# Nanobody variants against a bacterial DjlA domain protein

The target was a bacterial co-chaperone DjlA N-terminal domain-containing protein.

Target sequence: MLDVLDREDRLQLMRFVCSFAWADLEVSDNERDFIVKMVDRLELDDSERAQVAEWLEVPPRADEVDPTDIPREHRELFLDAARAMILSDGDIDEVEAENLILFDQLLR

Starting nanobody, numbered sequentially along the chain: QLQLVESGGGLVQAGGSLRLSCTASGSVKAMGWFRQGPGKEREFVAYIAVSTGYTYYADSVKGRFTISRDNAKNTLYLQMNSLKSEDTAVYYCAALTELGGVKMVWGKGTRVTVSS

In silico complex, binder last:
Amino acid sequence: MLDVLDREDRLQLMRFVCSFAWADLEVSDNERDFIVKMVDRLELDDSERAQVAEWLEVPPRADEVDPTDIPREHRELFLDAARAMILSDGDIDEVEAENLILFDQLLR
Amino acid sequence: QLQLVESGGGLVQAGGSLRLSCTASGSVKAMGWFRQGPGKEREFVAYIAVSTGYTYYADSVKGRFTISRDNAKNTLYLQMNSLKSEDTAVYYCAALTELGGVKMVWGKGTRVTVSS
């Protein structure tokens, strides 16, 4: 499933997931673990891994996260990755729920 | 209201296999399995997305467990192979629904006991 993404798309996915994790102004330990595992699953190189590590400390800029930059053919996969992060945590907060709805509407 | 009904739990010897099922009564966006062992906190096991089939596994089960879904039956499966005593737990089906907002819905659980 993730193997359909080219290198640029993989980094875009990680930018999106990190931005989503920061929605409530903090990244939980479960979200960090999910993101680290996704970095490994996507087989990111050393420079890409460093970029994700930076996003875990300082969120991607909100004005640089444009949903239209996500390739149309991958938008449902991006949403499903966010859903996986939320479900694996076992608890949904209201900000995450609202952002998931907003992104689902924007990315359709 | 969405309901989730698990089945397939039971007693199995270490090294054995077991298949869990969970049927959802309505529309879901994603489903997964959690488990709670004796004296332990509930922990995530596996996730599957409905539309894309995207999967995600806890490290403790990766390579041994396989999550899958029959979309026509609205049914989630967990194939558990190479079972260990540490896998002994009540297994809970969980789903994300978008009925009245994004919510987690939980099944009542099915017990799995792995004996040595």

All structures and binding outcomes here were computed, not measured experimentally.

## Around target D80, L87 and I101

A to V at binder position 49 sharply weakened predicted binding. A49 had rested against target D80, and with valine the binder could not be placed confidently on the target. There was probably little room for more than a methyl group.

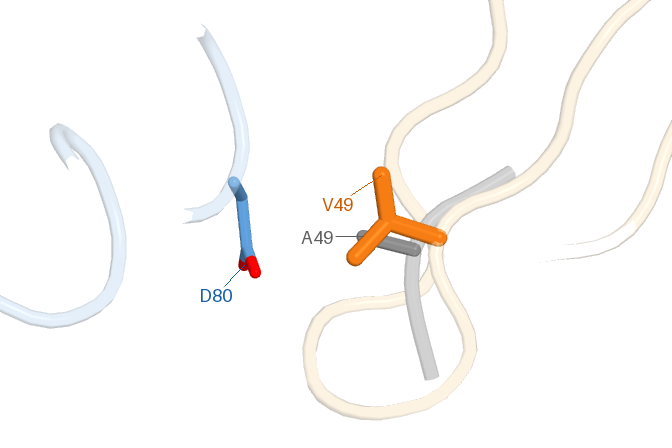
A to V at position 49 beside target D80, with the old side chain gray, the new one orange and the target's residues blue. Throughout, dashed lines are the polar contacts of just the one model drawn; the text follows the consensus of the predictions, so the two can differ.

By the model's reckoning, M to S at position 104 gave a far weaker binder than the starting design. M104 had lain against target L87, G90 and I92, whereas the variant had no reliable binding arrangement. Serine was probably too short to cover this largely nonpolar patch.

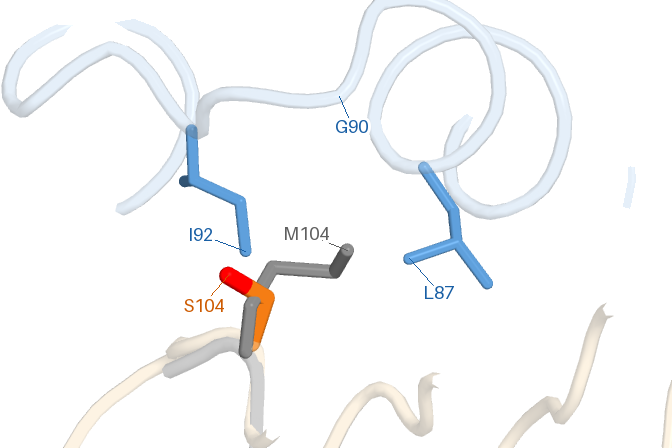
M to S at position 104, with target L87, G90 and I92.

E to D at position 98 likely made a better binder than the starting design, and the mutation was carried forward. E98 had formed a salt bridge with target R83 but also sat near the negative charge of target D104. The shorter D98 made no persistent target contact, suggesting that relief from repulsion outweighed the lost salt bridge.

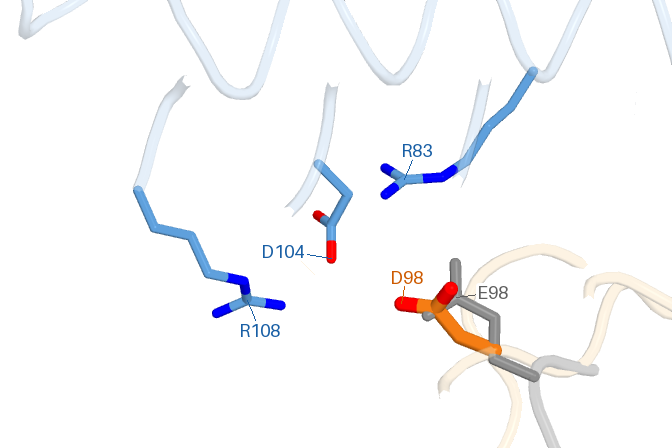
E to D at position 98, with target R83, D104 and R108.

M to I at position 104 probably left the binder holding the target less tightly than the best design so far. Isoleucine kept the contacts with target L87, G90 and I92 and added D91, but binder F44 lost target L87 and binder Y54 lost target A81. Branching next to the backbone may have shifted how the binder sat.

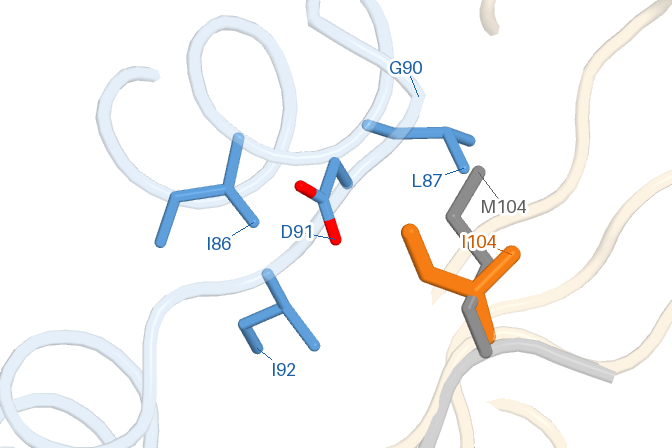
M to I at position 104, with target L87, G90, D91 and I92.

V to I at position 102 greatly weakened predicted binding. Both residues touched target A97, L100 and I101. Elsewhere, binder S51 gained a hydrogen bond to target E76, and binder Y54 lost target A81. These small changes did not explain so large a drop.

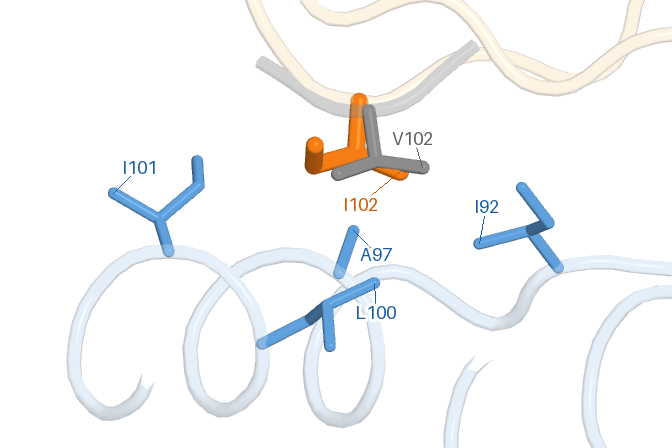
V to I at position 102, with target A97, L100 and I101.

The model rated the variant with G to K at position 32 a much weaker binder than the best design so far. G32 had only grazed target L87, and with lysine no convincing complex emerged. A long, charged side chain may have been hard to fit beside that leucine.

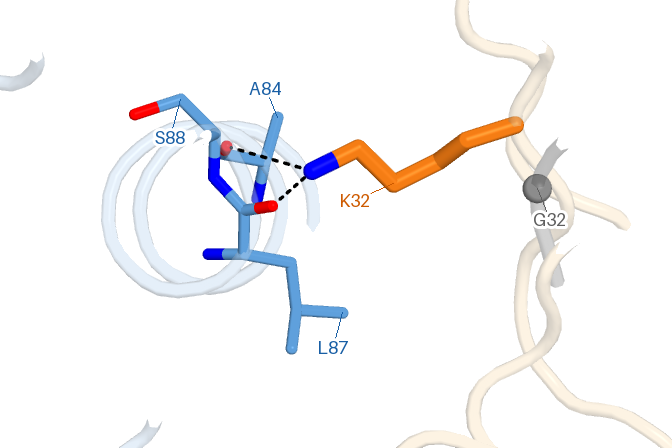
G to K at position 32, with target A84, L87 and S88.

## The binder's CDR2 region

Y to F at position 54 likely produced a better binder than the best design so far, and it was kept alongside D98. The ring retained its contacts with target M1, L2, L77, D80, A81 and A84 and also reached M38 and R41. Without the hydroxyl, it may have settled more easily into this mostly hydrophobic pocket.

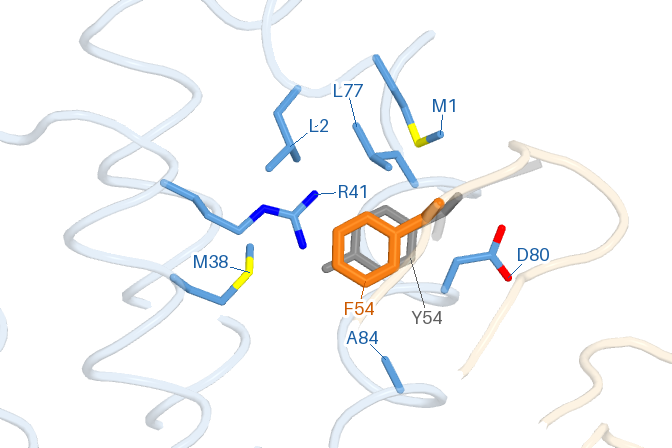
Y to F at position 54, with target M1, L2, M38, R41, L77, D80 and A84.

T to V at position 52 probably loosened binding a great deal. T52 had touched target E76, L77 and D80 and hydrogen-bonded to D80 through both side chain and backbone. V52 touched M1 and D80 with neither bond, and binder F54 lost target A81. Because valine resembles threonine in shape, the missing hydroxyl was the likely cause.

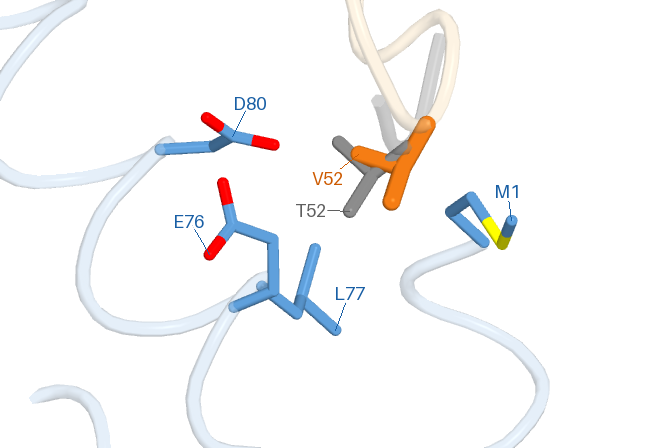
T to V at position 52, with target M1, E76, L77 and D80.

A to K at position 49 severely weakened computed binding. Alanine's contact with target D80 gave way to a complex too uncertain to interpret. Lysine could in principle pair with an aspartate, but as with valine, the added bulk seemed to matter most.

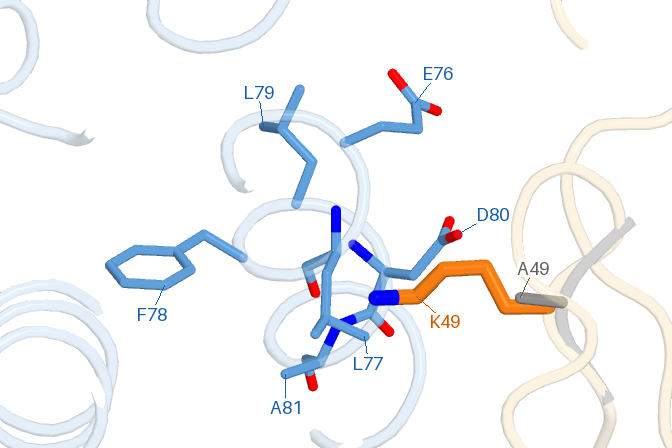
A to K at position 49, laid onto the earlier design's pose, with target residues E76 through A81.

## CDR3 and CDR2 against the target's helices

In the model, M to L at position 104 gave about as good a binder as the best design so far, and methionine stayed. Leucine met the same target residues, L87, G90 and I92. It branches farther from the backbone than isoleucine does, which may explain why it was better tolerated.

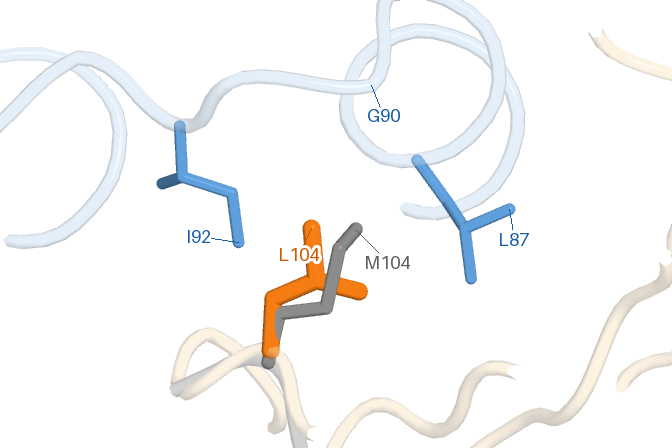
M to L at position 104, with target L87, G90 and I92.

F to R at position 54 likely made a far poorer binder than the best design so far. F54 had filled the pocket lined by target M1, L2, M38 and L77, among others, while the arginine variant had no dependable placement. A positive charge probably suited neither those nonpolar walls nor nearby target R41.

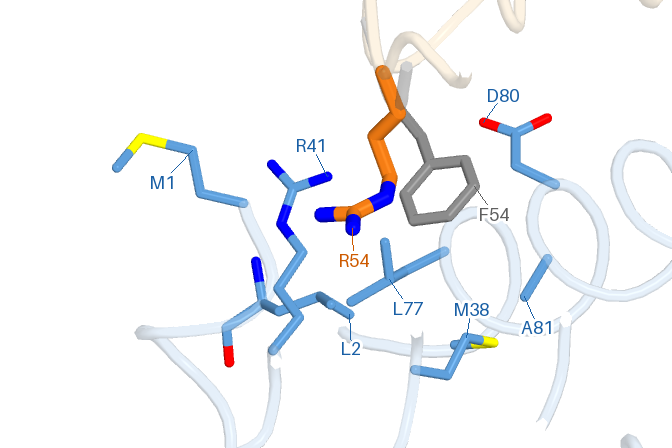
F to R at position 54, with target M1, L2, M38, R41, L77, D80 and A81.

M to E at position 104 probably left binding about as tight as before, and it was not adopted. Glutamate still lay against target L87, G90 and I92, although binder F44 lost L87. Its two methylene groups may have stood in for methionine's, implying that reach and shape counted for more here than a nonpolar tip.

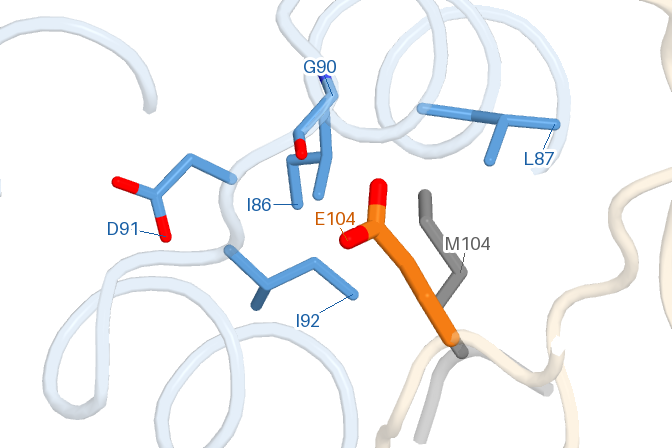
M to E at position 104, with target L87, G90, D91 and I92.

V to W at position 102 weakened predicted binding. Tryptophan kept target A97, L100 and I101 and added R83. Binder S51 gained a hydrogen bond to target D80, and binder K29 no longer held its charge near target R83, but binder T52 lost target L77. Both larger residues thus fared worse than valine, hinting at a size preference, though the contacts did not explain why isoleucine cost more.

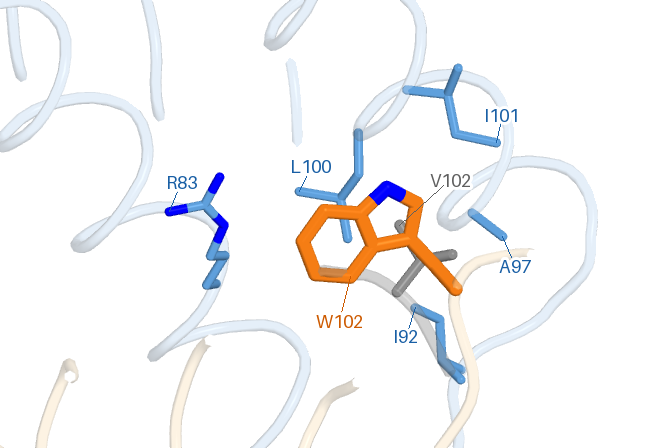
V to W at position 102, with target R83, A97, L100 and I101.

As modelled, the variant with T to K at position 52 was a weaker binder than the best design so far. Lysine only brushed target M1 and D80, giving up threonine's hydrogen bonds to D80. Binder Y47 lost its bond to the target A84 backbone, and binder F54 and M104 lost target R41 and I92, respectively. Binder S51 gained a hydrogen bond to D80 and binder V102 reached I92, perhaps making the loss milder than with valine.

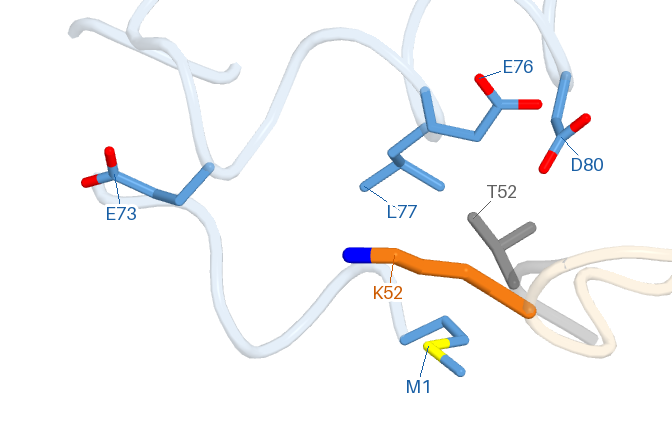
T to K at position 52, with target M1, E76, L77 and D80.

## The framework face and the flank of CDR3

Y to L at position 47 likely gave a better binder than the best design so far, and it joined D98 and F54. Y47 had hydrogen-bonded to the backbone of target D80 and A84 and touched R83, A84 and L87, whereas leucine simply nestled against A84, L87 and S88. Binder S51 gained a backbone hydrogen bond to target D80, binder F54 traded target L77 and D80 for target F34, binder L96 reached target I86, and binder F44 lost target L87. The smaller side chain may have let the whole face settle into a better fit.

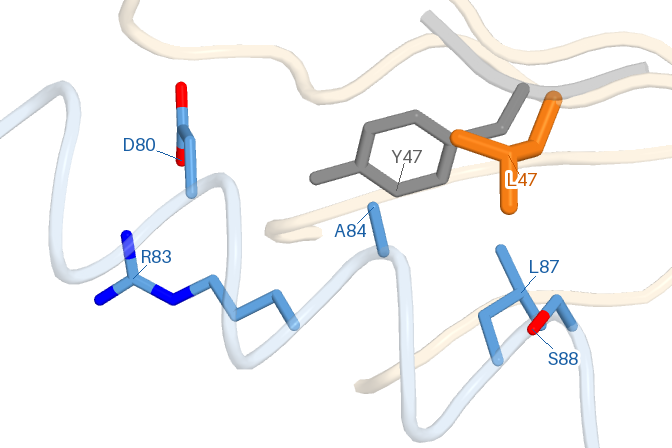
Y to L at position 47, with target D80, R83, A84, L87 and S88.

A to R at position 49 probably left the binder holding the target far less tightly. A49 had still rested on target D80, and arginine yielded no trustworthy complex. Like valine and lysine, it appeared too large for the site.

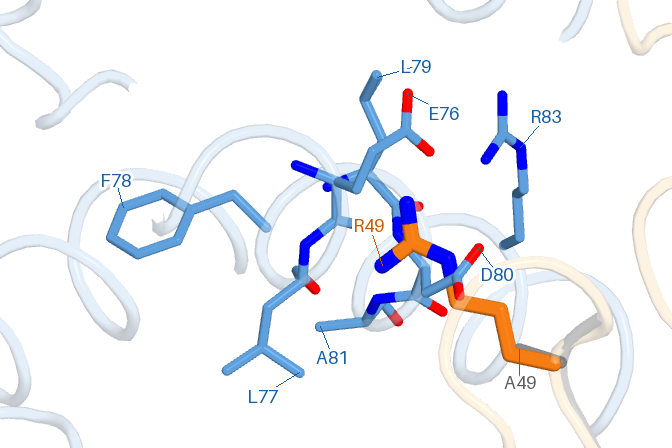
A to R at position 49, laid onto the earlier design's pose, with target residues E76 through A81 and R83.

K to L at position 103 had essentially no effect on predicted binding, and lysine was retained. Both side chains only skimmed target I92, so the chemistry at this position probably mattered little to the interface.

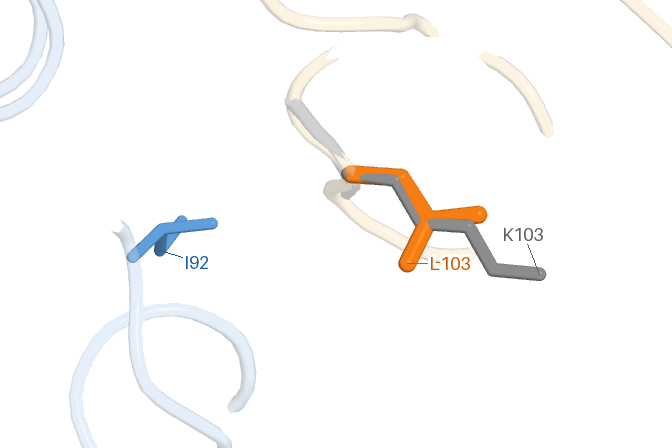
K to L at position 103, with target I92.

## The whole interface

The best design overall combined E to D at position 98, Y to F at position 54 and Y to L at position 47. It was predicted to bind far better than the starting design, with a confidently modelled interface.

Final sequence: QLQLVESGGGLVQAGGSLRLSCTASGSVKAMGWFRQGPGKEREFVALIAVSTGFTYYADSVKGRFTISRDNAKNTLYLQMNSLKSEDTAVYYCAALTDLGGVKMVWGKGTRVTVSS

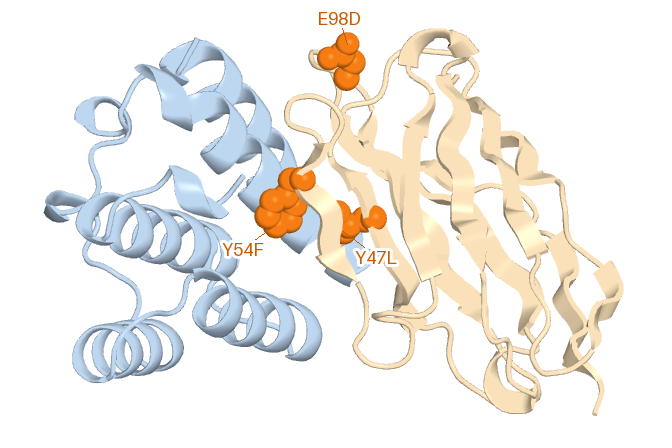
The final complex, with the target pale blue, the binder pale orange and the side chains that differ from the start as orange spheres.

Around target D80, the predictions favored a very small side chain at binder position 49 and a hydrogen-bonding threonine at 52, supported by binder S51. They preferred phenylalanine at 54, in the pocket by target L2, F34 and M38, and leucine over tyrosine at 47, against target A84, L87 and S88. Binder F34 and L96 also covered target L87, while binder Y56 and D59 engaged target K37, but those positions were never varied.

In CDR3, the predictions favored the shorter aspartate at 98, valine at 102 against target A97, L100 and I101, and a fairly long side chain without a branch at its first carbon at 104, where methionine, leucine and glutamate all served. They argued against added bulk at 49 or 102, lysine at 32, loss of the hydroxyl at 52, arginine at 54, and serine or isoleucine at 104.